The target was a GNAT family acetyltransferase from Marinobacterium.

Target sequence: MAQGKGDIRVRPAHFADADRIADIFFDSVHGIDPDIYSRAEQLAWAPAPVDYDYWRRAIPLHETFVACIDRRVVGFIGLEPEGYIDWLYTQNYHQGQGVASALYGHLENLARERGLALLSVSASDVARPFFERRGFRVLSANQVERQGVSLRNWQMQKPLTA

Starting binder sequence: MTKREIRDKLILQNSDILLRAYREEEEPTEEEFRKVLEIREGVGLKIALAWIEIFVRYLKASGVEDVTIFYNLLERLKQ

Predicted structure:
């Protein structure tokens, strides 16, 4: 019998996770309230169709961890060696159930074990409050143009010493 | 493009080197190793080693037990 509902297990990503990770990314972006990110902005961020080849090649570039509930991958997070958080996405049905917190907590523990002084991230408007609640501060706004659509993100940092 | 994005693009453009070595169970060719040296020059030794080390951890997480090819590559790259 699987562990009880709400039990979240974090583990390193492996080859079999790539297509599921790609789907979570796509579905998460396209599930955002269009009043926050328009359909054009969502497509610019996560183009259709899902780019499975990109994700199969990209997962090994960064150290990637997945969160599982009942052995199903429901979220992922990536960390660069110098402390940059590349991505943090959770399945829409599991948002608000602590999946993002479990992923981030695992990653912060790892960063501290490795002696990193700092974590940094480029957060969307949707992700910014999550990182603020965890002690990140905004350094600057940034604009990225994709397919004629301007997308804002927030450069954020969190010191790990003290 | 930021320095970080340029770095990632360089590594991504050459990611097939590690994937081919894994898939074929073969050491990188001399041409492939020259490209790894170009990556080292472009991103620095620390980041080039991290790229290979992250790949090794990814292979181990995926159930690959023999990663000797990649430890040999790490040693070559340090010289």
């Amino acid at each position: 019998m699987a562990q009880g509902k709400g039990d979240i297990r974090v583990r390193p990503a492996h080859f079999a996770d790539a297509d599921r990770i790609a789907d979570i990314f796509f579905d998460s972006v396209h599930g955002i309230d269009p009043d926050i990110y328009s359909r054009a902005e969502q497509l610019a961020w996560a183009p259709a169709p899902v780019d499975y080849d990109y994700w199969r090649r990209a997962i090994p570039l960064h150290e990637t961890f997945v969160a599982c509930i009942d052995r199903r991958v429901v979220g992922f997070i990536g960390l660069e060696p110098e402390g940059y958080i590349d991505w943090l996405y959770t399945q829409n049905y599991h948002q608000g159930q602590g999946v993002a917190s479990a992923l981030y907590g695992h990653l912060e523990n790892l960063a501290r074990e490795r002696g990193l002084a700092l974590l940094s991230v480029s957060a969307s408007d949707v992700a910014r409050p999550f990182f603020e609640r965890r002690g990140f501060r905004v350094l600057s706004a940034n604009q990225v143009e994709r397919q004629g659509v301007s997308l804002r993100n927030w450069q954020m940092q969190k010191p790990l010493t003290a | 493009m930021t320095k970080r994005e340029i770095r990632d693009k360089l590594i991504l453009q050459n990611s097939d080197i590690l994937l081919r070595a894994y898939r074929e169970e073969e050491e990188p060719t001399e041409e492939e190793f020259r490209k790894v040296l170009e990556i080292r020059e472009g991103v620095g030794l620390k980041i080039a080693l991290a790229w290979i080390e992250i790949f090794v951890r990814y292979l181990k997480a995926s159930g690959v037990e023999d990663v000797t090819i990649f430890y040999n590559l790490l040693e070559r790259l340090k010289q």

All structures and changes in binding described here were computed predictions, with nothing measured in the lab.

## Variant 1

With A50->L, F55->L and L59->F in binder helix 3, predicted affinity fell far below that of the starting design, the initial baseline. The original side chains had rested against target P81, P60 and F15, respectively. The variant could not be placed reliably on the target, so there were no new contacts to interpret. All three substitutions were hydrophobic, which suggested that shape mattered here too.

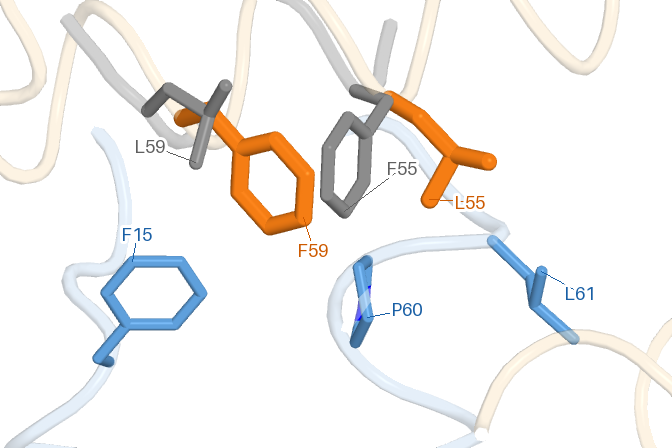
Binder F55->L and L59->F near target F15, P60 and L61, with old side chains gray, new ones orange and target residues blue. Dashes in these pictures mark polar contacts in a single prediction; the text counts only contacts that most of the models share.

## Variant 2

The variant with R7->L, L19->K and S62->P was predicted to bind far less avidly than the baseline. Binder R7 had formed salt bridges with target E80 and E82, L19 had grazed target F15, and S62 had hydrogen-bonded to the F15 backbone. No credible binding mode emerged. Losing the arginine's charge and putting proline in helix 3 were both plausible causes.

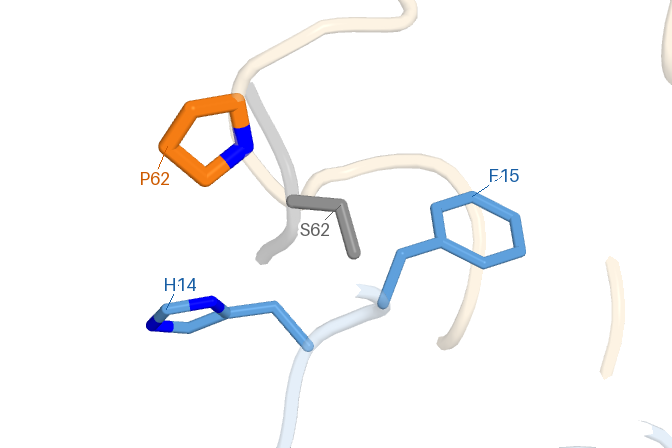
Binder S62->P near target H14 and F15, with the variant laid onto the earlier design's pose.

## Variant 3

Together, R4->M, I54->V and A61->W were expected to cost a great deal of affinity. Binder R4 had paired with target E80 and D86 and hydrogen-bonded to Y84. Binder I54 had lain against target H62, E63 and P81, and A61 against target P12. Methionine could not replace those salt bridges, but the variant's placement was too uncertain to single out a cause.

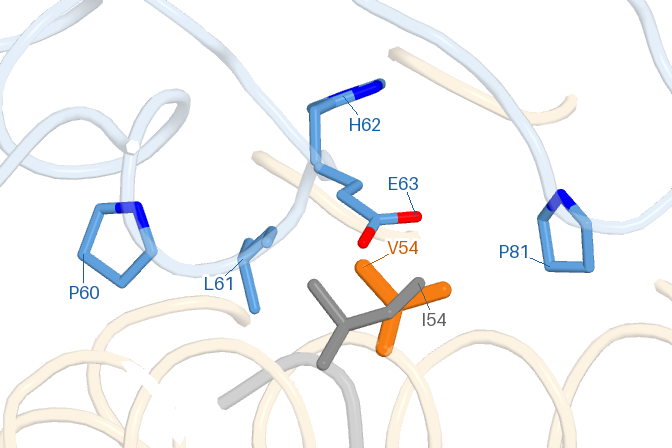
Binder I54->V among target P60, L61, H62, E63 and P81.

## Variant 4

After I54->N alone, modelled binding moved sharply upward. The isoleucine in binder helix 3 had offered only nonpolar contact. Asparagine stayed against target H62 and E63 and added hydrogen bonds to the backbone of target P60 and H62. Its amide probably satisfied main-chain groups that a hydrocarbon could only cover. The gain came despite the loss of hydrogen bonds from binder R4 and D8, and this variant became the baseline.

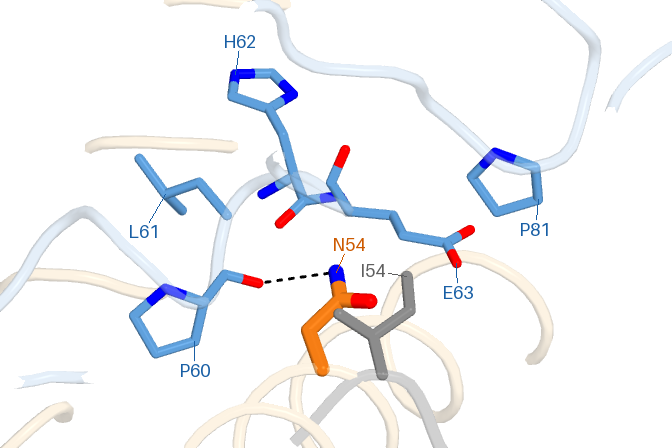
Binder I54->N among target P60, L61, H62, E63 and P81.

## Variant 5

For the binder carrying S62->N, predicted association was strongly disfavored relative to the baseline. Like serine, asparagine hydrogen-bonded to the target F15 backbone, and it also leaned on target H14 and F15. Elsewhere, however, binder N54 lost its bond to target P60, and binder D8 came near the like charges of target E80 and D86. In this background, the larger residue may have disturbed the wider fit. Serine was kept.

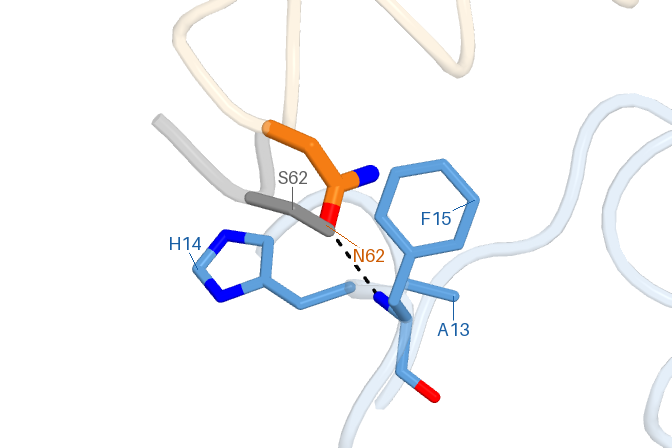
Binder S62->N beside target A13, H14 and F15.

## Variant 6

The combination L19->F, F55->R and R57->Q brought a steep decline in predicted affinity. Binder L19 had only brushed target R57, but binder F55 had covered target F15 and P60, and binder R57 had paired with target E63, albeit near target R114. The variant found no dependable position. Putting a charge on a nonpolar patch and removing a salt bridge could each have contributed.

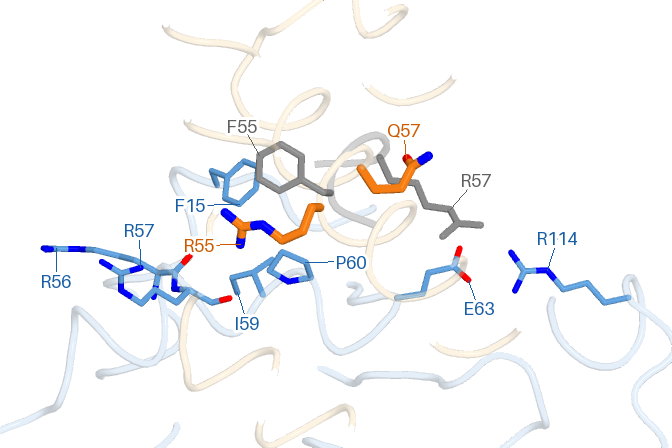
Binder F55->R and R57->Q near target F15, P60, E63 and R114, with the variant laid onto the earlier design's pose.

## Variant 7

A binder with D16->M, K46->A and L59->F was predicted to hold the target much more weakly than the baseline. Binder M16 still touched target R57, but without aspartate's salt bridge. Binder A46 gave up the lysine's contact with target P81 and its pairing with E82, while F59 stayed against target F15. The lost charge pairs offered a likely, though unisolated, explanation.

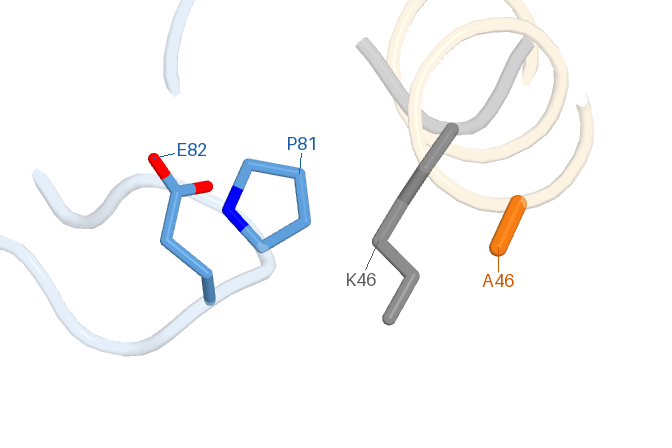
Binder K46->A near target P81 and E82.

## Variant 8

With K46->R, A50->G and A61->I, the binder was expected to lose much of its affinity. Binder R46 remained against target P81 and E82 but formed no salt bridge, and G50 hardly reached P81. Binder I61 touched target P12 as well as H14, while binder S62 lost its hydrogen bond to target F15. Glycine may also have loosened helix 3.

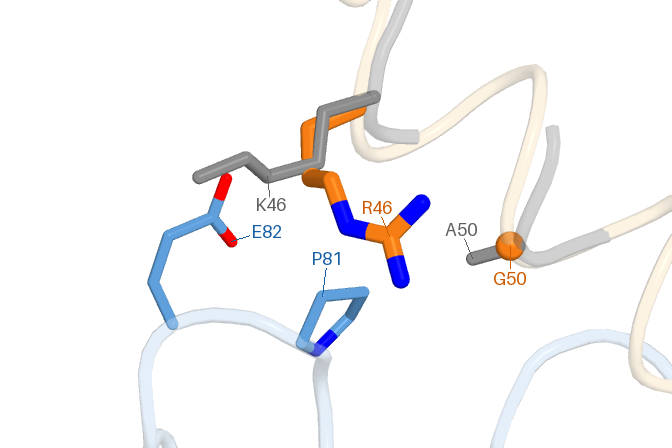
Binder K46->R and A50->G near target P81 and E82.

## Variant 9

Following R4->F, L12->V and A61->F, modelled binding moved downward. Binder F4 lay against target E80 and Y84 but could not reproduce the salt bridge to E80. The shorter binder V12 kept target Y54, R57 and A58 and lost L61, while binder F61 exchanged target H14 for P12. The missing charge and reduced reach may both have counted, and the I54->N design remained the baseline.

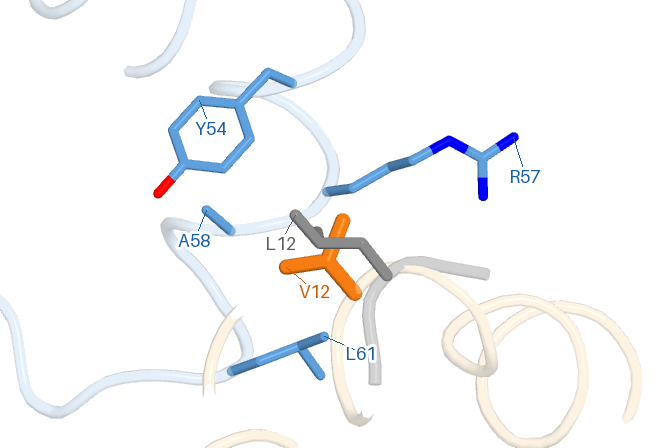
Binder L12->V among target Y54, R57, A58 and L61.

## Variant 10

For R57->Y, Y58->H and S62->L together, computed association was heavily disfavored. Binder Y57 forfeited the salt bridge to target E63. Binder H58 still met target F15 and P60 but lacked the tyrosine's hydrogen bonds to target I59, H62 and T64. Binder L62 touched target F15 without serine's backbone bond. Polar contacts thus vanished at every mutated site, and their separate costs could not be resolved.

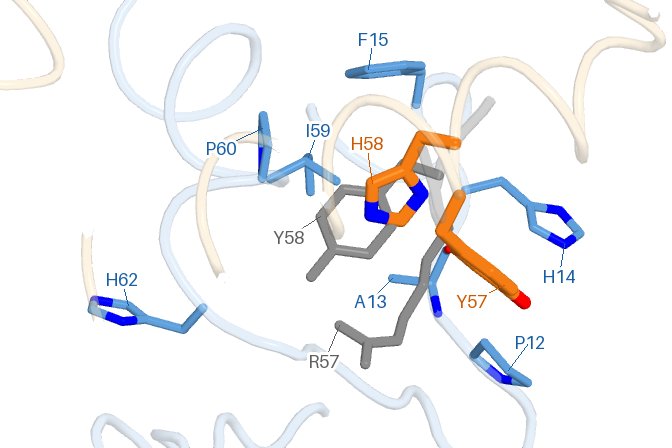
Binder Y58->H and R57->Y near target P12, A13, H14, F15, I59, P60 and H62.

## Variant 11

The set I11->R, Y58->I and L59->I gave an improvement in predicted affinity over the baseline. In helix 1, binder R11 kept isoleucine's contact with target L61, reached H62 and formed a salt bridge with E80. Arginine plausibly suited this spot, with a nonpolar stem for the leucine and a charged tip for the acid.

Binder I58 shed the tyrosine's hydrogen bonds but stayed against target F15, I59 and P60, and binder I59 preserved the contact with F15. The whole binder also shifted, so no single mutation could take the credit. All three entered the baseline.

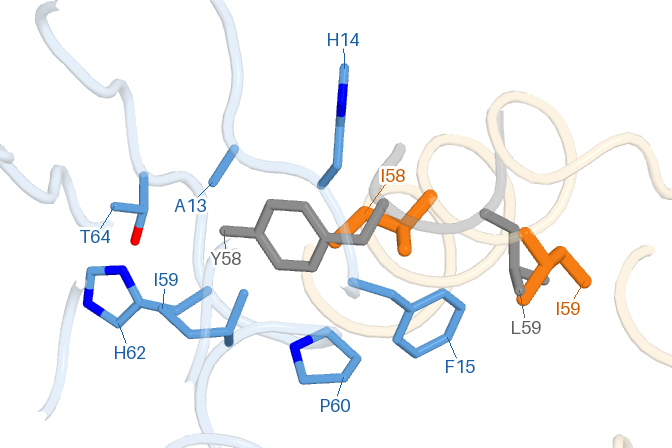
Binder Y58->I and L59->I near target A13, H14, F15, I59, P60, H62 and T64.

## Variant 12

The variant with R4->P, R7->H and L12->W was predicted to bind much less tightly than the baseline. Binder P4 still met target Y84 but lost the salt bridge to E82, and binder H7 gave up those to target E80 and E82. Binder W12 added target L61 to the leucine's contacts, and the binder moved. Extra bulk apparently did not make up for withdrawing positive charge from the acidic patch.

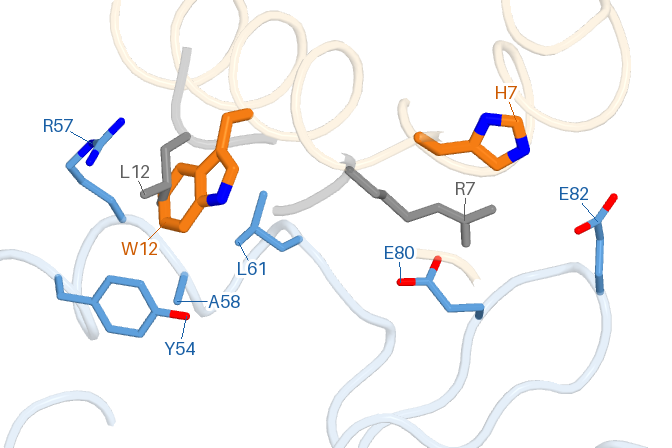
Binder L12->W and R7->H near target Y54, R57, A58, L61, E80 and E82.

## Variant 13

With A61->N, the binder was expected to keep about the baseline's affinity. The alanine in helix 3 had no persistent target contact in this background, whereas asparagine touched target H14. That contact evidently added little, and alanine was retained.

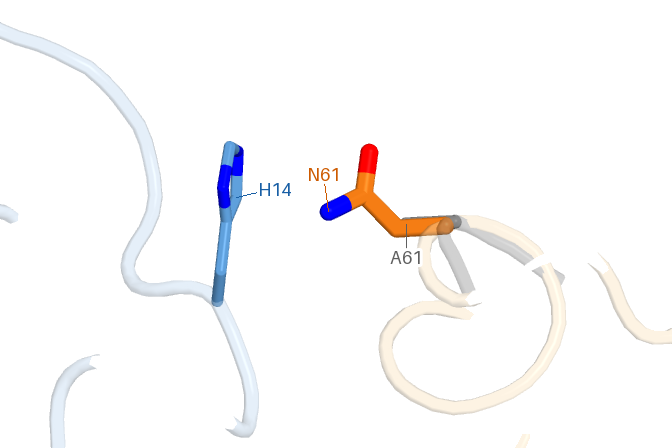
Binder A61->N beside target H14.

## Variant 14

After D16->P, modelled binding dropped sharply. Binder D16 had formed a salt bridge with target R57, which proline scarcely reached, and binder N54 also lost its bond to the target P60 backbone. As with the earlier methionine, the missing charge was a likely factor, though proline could also have distorted helix 1.

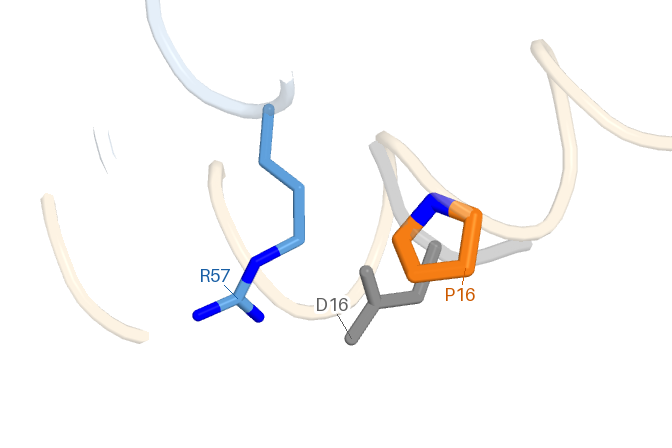
Binder D16->P beside target R57.

## Variant 15

For the binder carrying E25->G, predicted association was on par with the baseline. This position lay in a binder loop, and neither residue made lasting contact with the target, which probably explained the indifference. The mutation was not carried forward.

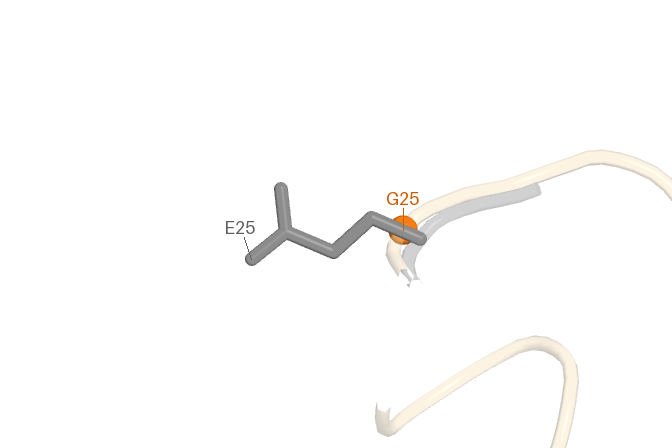
Binder E25->G, with no target residue close enough to be drawn.

## Variant 16

Combining N14->L, I58->Y and S62->N improved predicted affinity over the baseline. Binder L14 gave target L61 a hydrophobic partner in place of an amide. The restored binder Y58 added target A13 and H14 to isoleucine's contacts and hydrogen-bonded to the backbone of H14 and F15. Binder N62 lay against those same two residues and bonded to the F15 backbone, where serine had come to make only glancing contact.

S62->N had been strongly unfavorable on its own, before the changes at binder positions 11, 14 and 59. Either its effect depended on that context or the accompanying mutations outweighed it. All three were carried forward.

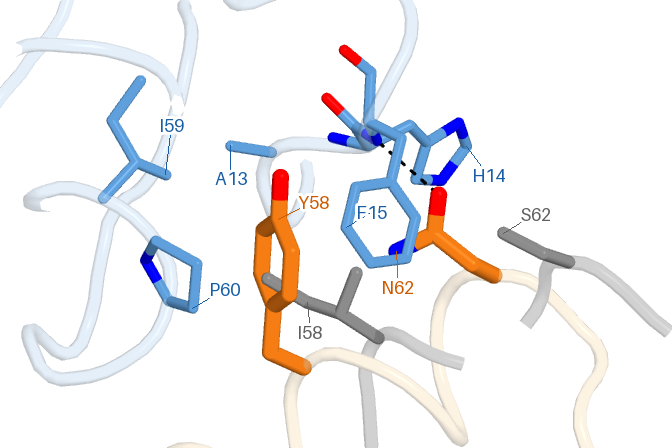
Binder I58->Y and S62->N near target A13, H14, F15, I59 and P60.

## Variant 17

The A50->S variant was predicted to bind about as well as the baseline. Serine in binder helix 3 sat against target P81 just as alanine had, with no apparent benefit from its hydroxyl. Alanine was kept.

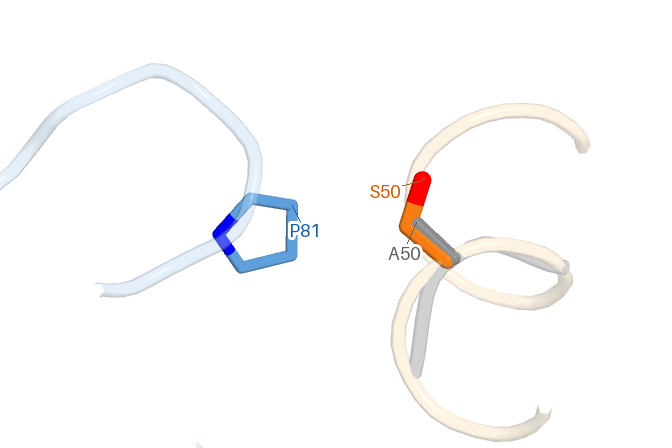
Binder A50->S beside target P81.

## What the predictions favored

Variant 16 was the best design overall, with a confidently modelled interface and predicted binding far stronger than at the start. It carried I11->R, N14->L, I54->N, L59->I and S62->N.

Final binder sequence: MTKREIRDKLRLQLSDILLRAYREEEEPTEEEFRKVLEIREGVGLKIALAWIENFVRYIKANGVEDVTIFYNLLERLKQ

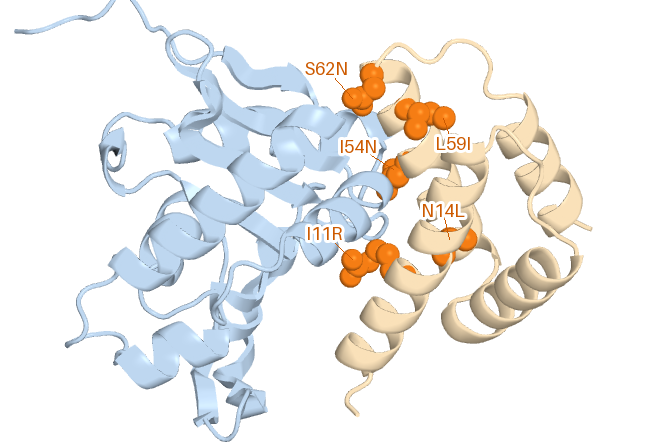
The final complex, with the target pale blue, the binder pale orange and side chains that differ from the start as orange spheres.

On binder helix 1, the predictions favored arginines at 4, 7 and 11 facing the target's acidic E80, E82 and D86, and aspartate at 16 opposite target R57. Leucines at binder 12, 14, 18 and 19 provided nonpolar cover across target Y54, A58, L61 and F15.

On helix 3, the clearest preference was asparagine at 54, the only mutation to raise predicted binding alone, bonding to the target backbone around P60 to H62. The best design also had a small residue at 50 against target P81, arginine at 57 paired with target E63, and aromatic or aliphatic side chains at 55, 58 and 59 over target F15 and P60. Backbone hydrogen bonds from binder Y58 and N62 completed that patch, although isoleucine was viable at 58 and asparagine at 62 was favored only in combination.

The predictions argued against prolines in the binding helices, removal of the charged partners, and added bulk at the expense of polar contacts. Apart from D16->P, those warnings rested on combined mutations, so they applied more firmly to the pattern than to any one residue.